# Fitting a nanobody to an HTH crp-type domain

How can a binder cover a surface where greasy patches sit among charged side chains and exposed backbone? It must bury the nonpolar parts without leaving polar groups short of partners. That is the problem posed by this largely helical site on an HTH crp-type domain-containing protein from Eubacteriales.

Target: MLNIVSMKNISLTQKIEFTSKRTTREKLLAYLATEAKKSGSSHFCIPFNRQELADYLSVERSAMSAELSKLRDDGVLKFHKNQFDLL

Starting nanobody: QVQLVESGGGLVQAGGSLRLSCAASGNLGFFNIMGWYRQTPGSQRELVATIVAYDGDYAGNTNYVDSVKGRFTISGDNAKNTVYLQMSSLKPEDTAVYYCNLRSVPSDGGPVKKYWGQGTQVTVSS

Co-folded model of the target and the binder:
């Protein structure tokens, strides 16, 4: 439940909350799942390098790279350059 | 914390069909990979099929081992946190214990949580 403090602060706070409604991990996995579905394969390529992908998802490159590594280490995905596998 | 309950196994003649269910209960992550593995005596547990559930939608990505492609279909019911494996054109070599598997990805960046069901026997007679 969101508490509204004041009209001046509501606009800025709502913008921050709406633009950050998803975590870096959530944005990344949503994108990758969608691309895999479009390709019809669990093995697929994306049209972005890491900086381009981070810009596209509106996330920090370093945070995205950390999440990719965690997800790989946990066996959720594999990747090399622009090639991905959802496992 | 999370429990997986398989059902739908049994004895069926070659060429027949079965539908397996796996219901997940408890606190699931926002991104879940659910699926089925199978194991025969003397062999390692092997992947059969997986499906991705994201933001309450199981219309996502599926993956199948080649030996079942075209014969088995994995699907999900988001409202029930349940996945199904529709098995058709069953062969004696499909005889195995089928295990439900869940890899639940928490949104907070924590480690992926992995769960297994107790298994359900599928026996295909020739």
């Amino acid at each position: 439940m969101l508490n509204i403090v004041s009209m001046k602060n509501i606009s800025l706070t709502q913008k921050i909350e709406f633009t950050s409604k998803r975590t870096t991990r959530e944005k990344l996995l949503a994108y990758l799942a969608t691309e895999a579905k479009k390709s019809g394969s669990s093995h697929f390529c994306i049209p972005f390098n890491r900086q381009e992908l981070a810009d596209y998802l509106s996330v920090e490159r370093s945070a995205m790279s950390a999440e990719l590594s965690k997800l790989r280490d946990d066996g959720v995905l594999k990747f090399h350059k622009n090639q991905f596998d959802l496992l | 914390q999370v429990q997986l309950v398989e059902s739908g196994g049994g004895l069926v003649q070659a060429g027949g069909s079965l539908r397996l269910s796996c219901a997940a209960s408890g606190n699931l992550g926002f991104f879940n990979i659910m699926g089925w593995y199978r194991q025969t005596p003397g062999s390692q547990r092997e992947l059969v099929a997986t499906i991705v559930a994201y933001d309450g939608d199981y219309a996502g990505n599926t993956n199948y081992v080649d030996s079942v492609k075209g014969r088995f279909t994995i699907s999900g019911d988001n409202a029930k946190n349940t996945v199904y494996l529709q098995m058709s054109s069953l062969k004696p070599e499909d005889t195995a214990v089928y295990y439900c598997n869940l890899r639940s990805v928490p949104s907070d960046g924590g480690p992926v949580k992995k769960y297994w069901g107790q298994g359900t026997q599928v026996t295909v007679s020739s």

All structures and binding changes here come from computation, and none has been observed experimentally. Numbering is sequential along each chain, rather than following an antibody scheme. Every substitution is in the nanobody, and each mutant is built on and compared with the running best, initially the starting design.

## Asp55Trp

What happens when tryptophan replaces this CDR2 aspartate?

Prediction: The substitution is beneficial. Asp55 gives up a salt bridge with target Arg22, Trp55 finds no lasting partner, and binder Ser107 loses its backbone hydrogen bond to target Thr23. These contacts do not explain the gain, but the mutant becomes the running best.

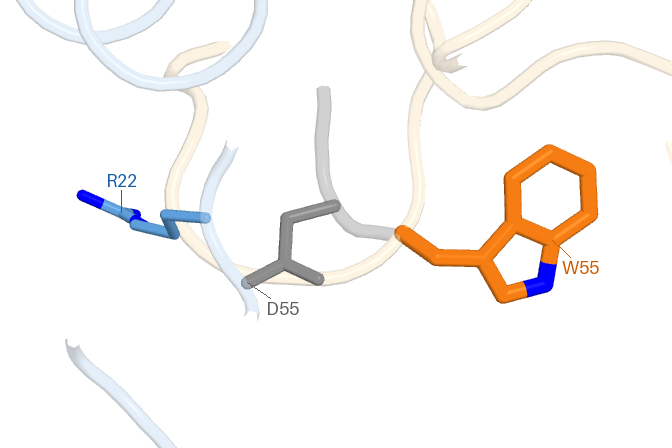
Asp55Trp near target Arg22, with the old side chain gray, the new one orange and target residues blue. In every panel, a dashed line is a polar contact in that particular model; only those that persist from model to model count as bonds in the text.

## Phe31Gln

How does glutamine fare at this CDR1 position?

Prediction: It strongly destabilizes the complex. Phe31 rests against target Leu29, whereas glutamine only grazes Leu29 and Val76. A polar amide probably covers this greasy patch poorly, and new contacts from binder Tyr54 and Ser107 do not compensate.

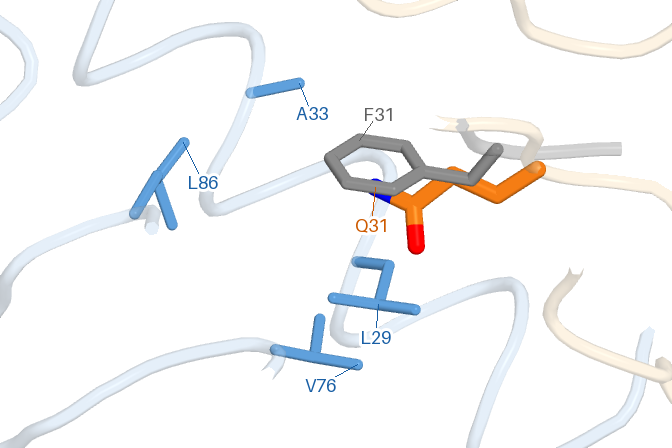
Phe31Gln with target Leu29, Ala33, Val76 and Leu86.

## Phe30His, Ile33Val and Tyr58His

What follows from combining these CDR1 and CDR2 substitutions?

Prediction: Together they are highly deleterious. His30 trades phenylalanine's packing against target Arg25, Glu26 and Leu29 for a hydrogen bond to Glu26. Val33 brushes target Leu87 but no longer Val76, and His58 loses tyrosine's contact with target Ala30. The pose shifts, and binder Asp57 gains a salt bridge to target Lys37. Lost packing may be responsible, but no single substitution can be blamed.

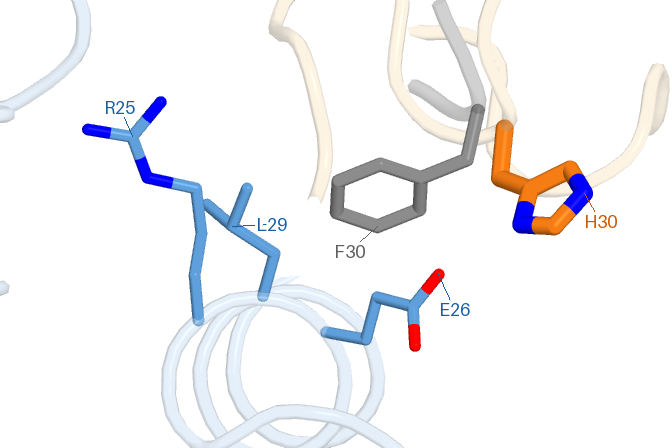
Phe30His with target Arg25, Glu26 and Leu29.

## Ile33Tyr

What does a larger side chain do here in CDR1?

Prediction: Tyrosine is very harmful. Isoleucine only skims target Val76 and Leu87, while tyrosine presses against both and Leu86, and hydrogen-bonds to the Val76 backbone. The richer contacts leave the loss unexplained, though crowding is possible.

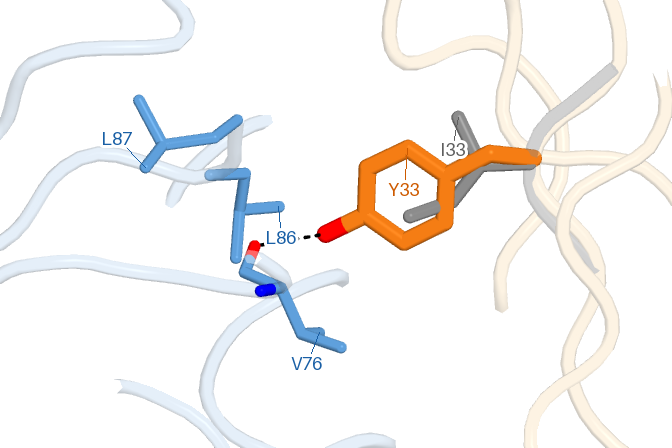
Ile33Tyr with target Val76, Leu86 and Leu87.

## Phe31Leu, Tyr58Leu and Gly110Ser

How does the nanobody respond to a substitution in each CDR?

Prediction: The complex is greatly destabilized. In the running best, Phe31 meets target Leu29, Tyr58 meets target Ala30, and the Gly110 backbone hydrogen-bonds to target Arg25. The mutant cannot be placed reliably, so its contacts and each substitution's share are unknown.

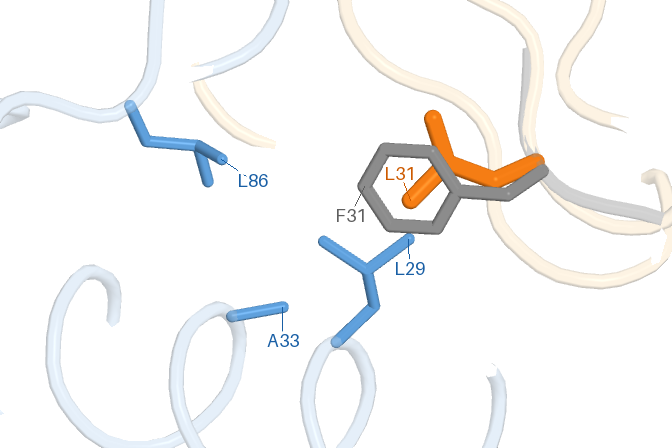
Phe31Leu with target Leu29, Ala33 and Leu86.

## Arg103Thr

What if this CDR3 arginine becomes threonine?

Prediction: The change is deleterious. Arginine hydrogen-bonds to the backbone of target Gly75, which threonine, just grazing Val76, seems too short to reach. Binder Gly109 also loses its bond to target Arg25, although binder Phe31 and Val105 gain packing against target Val76.

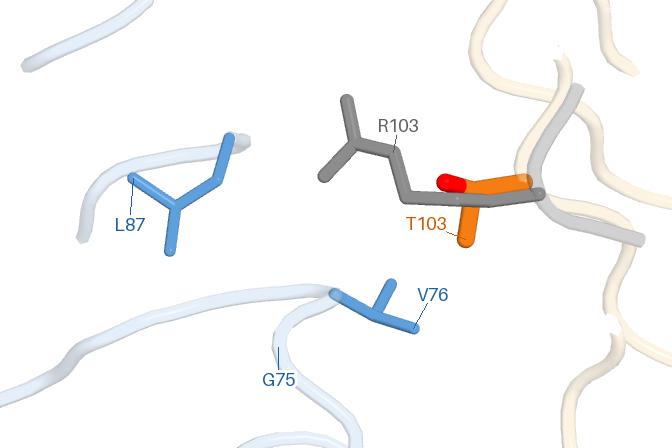
Arg103Thr with target Gly75, Val76 and Leu87.

## Phe31Leu

What is the effect of this CDR1 substitution alone?

Prediction: Leucine is strongly deleterious. Like phenylalanine, it lies against target Leu29, so the contacts alone do not explain the loss. Hydrophobicity is apparently insufficient, and the broad, flat ring may matter.

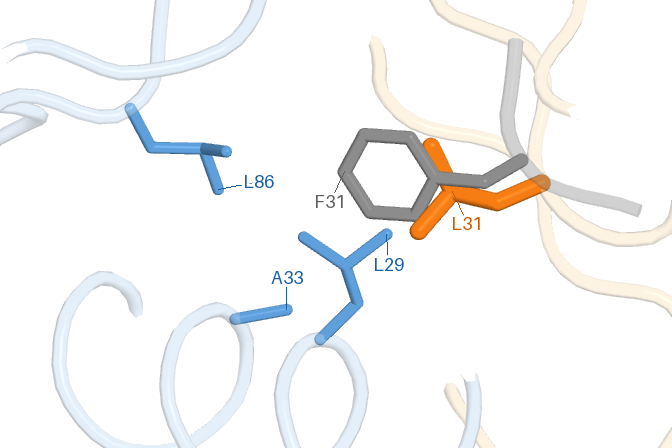
Phe31Leu with target Leu29, Ala33 and Leu86.

## Pro111Tyr

How does tyrosine compare with this CDR3 proline?

Prediction: It destabilizes the complex severely. Both residues make only glancing contact with target Asp74, and binder Asn63 gains packing against target Ser42. Neither fact explains the loss; perhaps the bulky ring disturbs the loop.

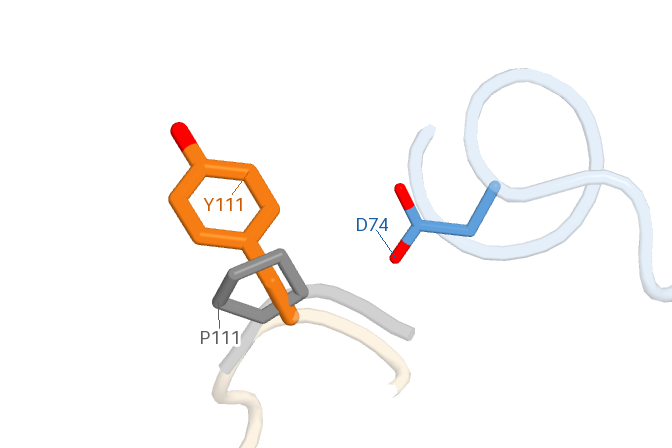
Pro111Tyr beside target Asp74.

## Pro111Asn

And asparagine at the same position?

Prediction: This is harmful, though less so than tyrosine. The faint contact with target Asp74 persists, so any cause may lie in the loop's own shape.

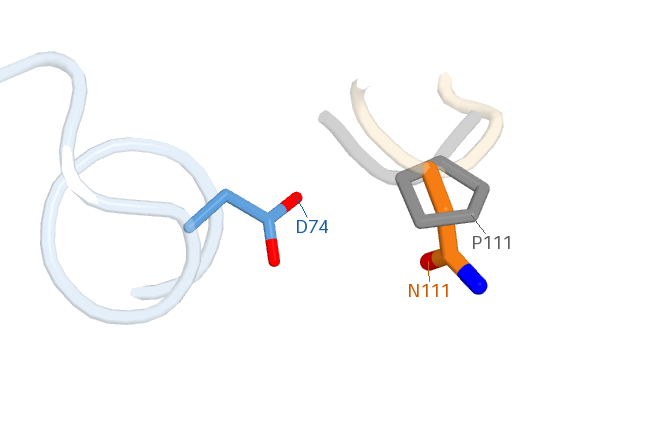
Pro111Asn beside target Asp74.

## Tyr54Ile, Pro111Ala and Lys113Glu

What comes of pairing one CDR2 substitution with two in CDR3?

Prediction: The combination stabilizes the complex and becomes the running best. Ile54 brushes target Ala33, where Tyr54 has no stable contact. Ala111 still skims target Asp74, and neither residue at 113 engages the target steadily. Binder Trp55 now hydrogen-bonds to target Glu26 and leans on Ala30, while binder Ser107 regains its bond to target Thr23. Better seating of the tryptophan may explain the gain, but no substitution can be credited individually.

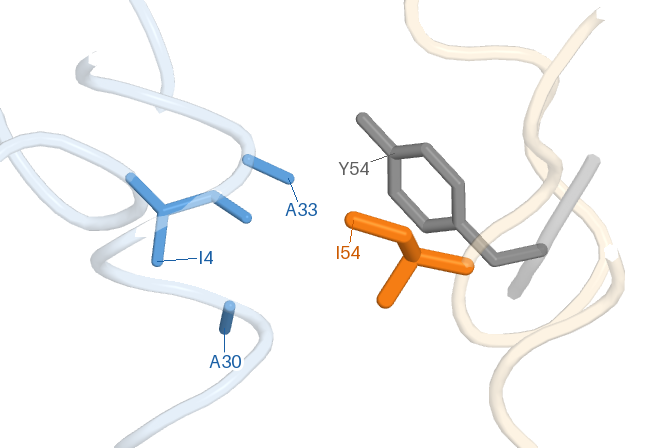
Tyr54Ile with target Ile4, Ala30 and Ala33, the old binder laid onto the new pose.

## Phe30Tyr, Phe31Arg and Arg103Ser

What happens when these CDR1 and CDR3 positions change together?

Prediction: The result is very harmful. In the running best, both phenylalanines contact target Leu29, and Arg103 bonds to the target backbone at Gly75 and Leu87. No trustworthy pose emerges for the mutant, leaving the cause unresolved.

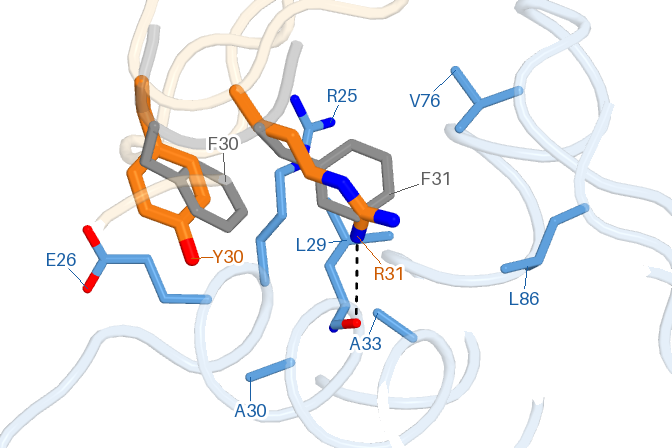
Phe31Arg and Phe30Tyr with target Arg25, Glu26, Leu29, Ala30, Ala33, Val76 and Leu86.

## Phe31Leu in the new background

How does leucine fare on the current running best?

Prediction: It is deleterious, by a smaller margin than before. Contact with target Leu29 again survives, which suggests that side-chain shape matters.

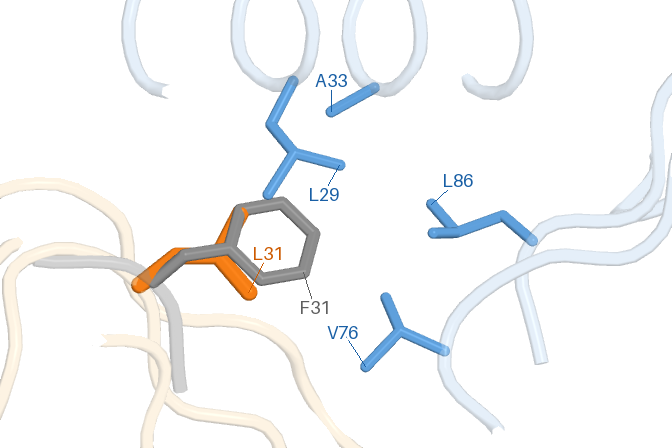
Phe31Leu with target Leu29, Ala33, Val76 and Leu86.

## Phe31Tyr

What does adding a hydroxyl to this ring do?

Prediction: The substitution is helpful, and this mutant becomes the running best. Tyrosine keeps the packing against target Leu29, consistent with a preference for an aromatic ring. No new hydrogen bond appears, so its advantage over phenylalanine is unexplained.

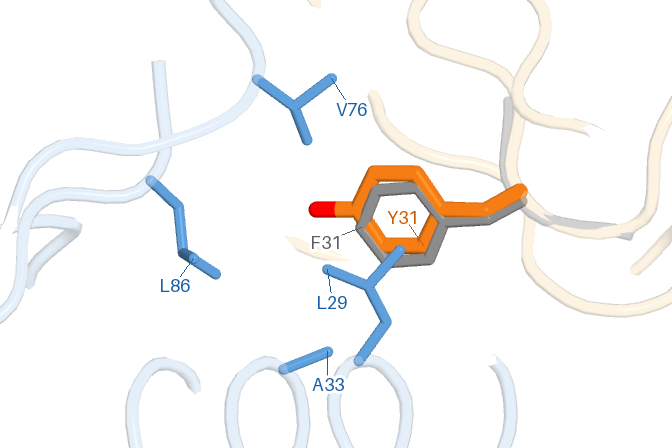
Phe31Tyr with target Leu29, Ala33, Val76 and Leu86.

## Gly109Gln

What if this CDR3 glycine gains a side chain?

Prediction: The change is neutral and is not kept. Glycine's backbone hydrogen bond to target Arg25 gives way to a glutamine bond to target Lys70, while the backbone of binder Asp108 takes over at Arg25. The exchanges plausibly cancel.

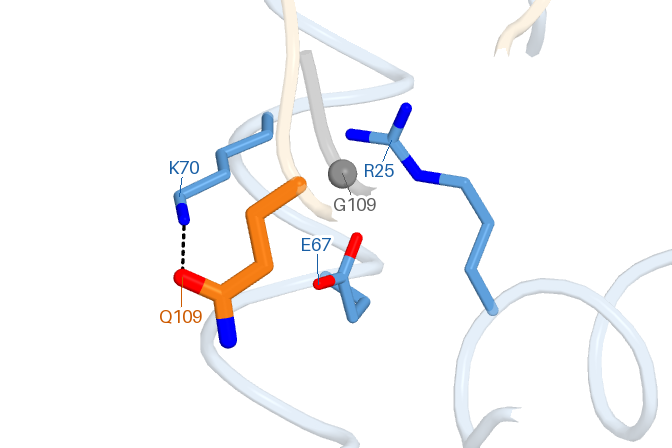
Gly109Gln with target Arg25, Glu67 and Lys70.

## Val112Arg

How does arginine fare in place of this CDR3 valine?

Prediction: It greatly destabilizes the complex. Valine nestles against target Asp74 and bonds to it through its backbone. Arginine could in principle form a salt bridge, but the mutant's pose is too uncertain to interpret. Its length may be hard to accommodate.

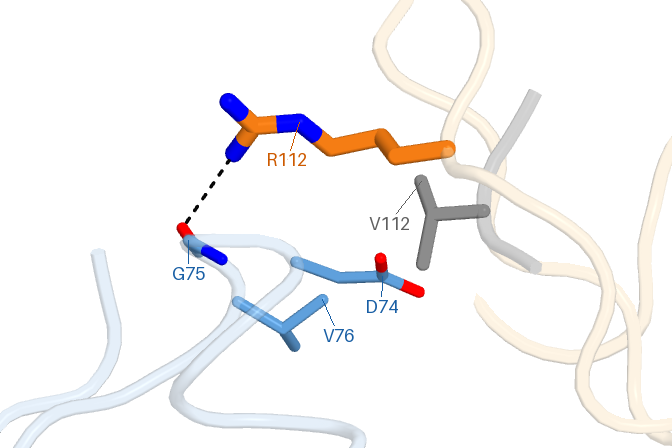
Val112Arg with target Asp74, Gly75 and Val76.

## Ala59Trp

What does tryptophan do at this CDR2 position?

Prediction: It is harmful. The Ala59 backbone hydrogen-bonds to target Lys37, whereas Trp59 merely brushes that lysine. The large ring may push the backbone out of reach.

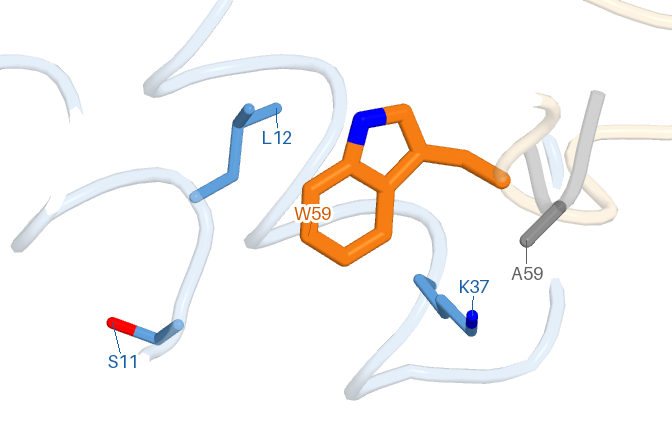
Ala59Trp with target Ser11, Leu12 and Lys37.

## Phe30Lys

What follows from placing a positive charge here in CDR1?

Prediction: Lysine is highly deleterious. It touches target Glu26 and forms a salt bridge with it, but abandons phenylalanine's packing against Arg25 and Leu29. Binder Trp55 also loses its hold on target Glu26 and Ala30. The ion pair apparently cannot repay these losses.

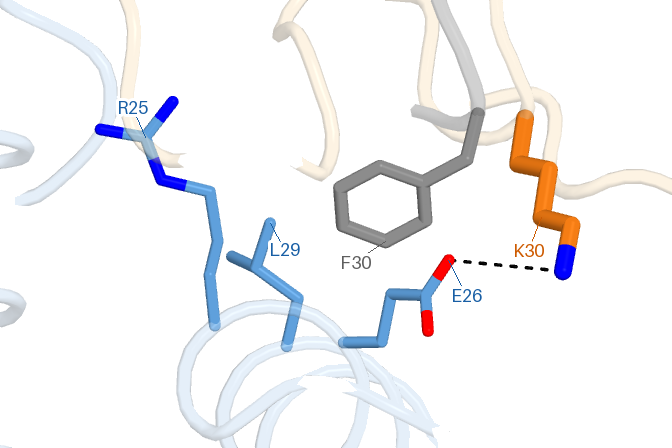
Phe30Lys with target Arg25, Glu26 and Leu29.

## What this target wants

The best design carries Phe31Tyr, Tyr54Ile, Asp55Trp, Pro111Ala and Lys113Glu. It is predicted to bind far better than the start, with a confidently modelled interface.

Final nanobody: QVQLVESGGGLVQAGGSLRLSCAASGNLGFYNIMGWYRQTPGSQRELVATIVAIWGDYAGNTNYVDSVKGRFTISGDNAKNTVYLQMSSLKPEDTAVYYCNLRSVPSDGGAVEKYWGQGTQVTVSS

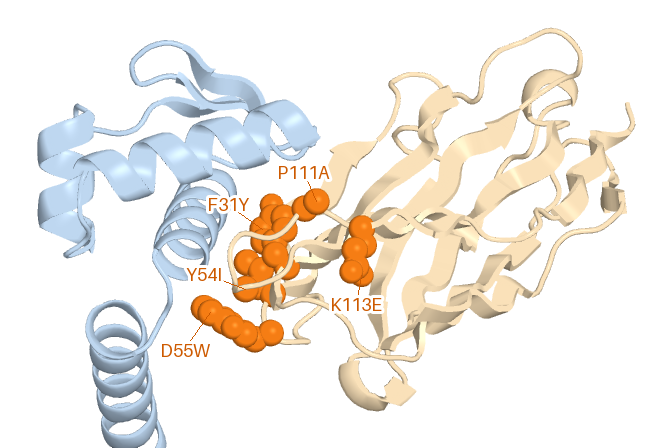
The final complex, with the target pale blue, the binder pale orange and side chains that differ from the start as orange spheres.

The predictions favor aromatic cover for the target's Arg25–Ala30 stretch: phenylalanine at binder position 30, tyrosine at 31 against target Leu29, and tryptophan at 55 across target Arg22, Glu26 and Ala30.

Around this core they favor hydrogen bonds involving backbone. Binder Arg103 supplies a long donor for target Gly75 and Leu87, and the main chain of binder Pro106, Gly109 and Gly110 holds target Arg25, although position 109 tolerates glutamine. Binder Ser107 engages target Thr23 and Glu26. Compact Ala59 and Val112 in the binder suit target Lys37 and Asp74, respectively.

The predictions argue against replacing the rings at binder positions 30 and 31 with nonaromatic side chains, shortening 103, adding bulk at 33, 59, 111 or 112, or placing asparagine at 111. Extra contacts, even a salt bridge, do not by themselves improve predicted binding.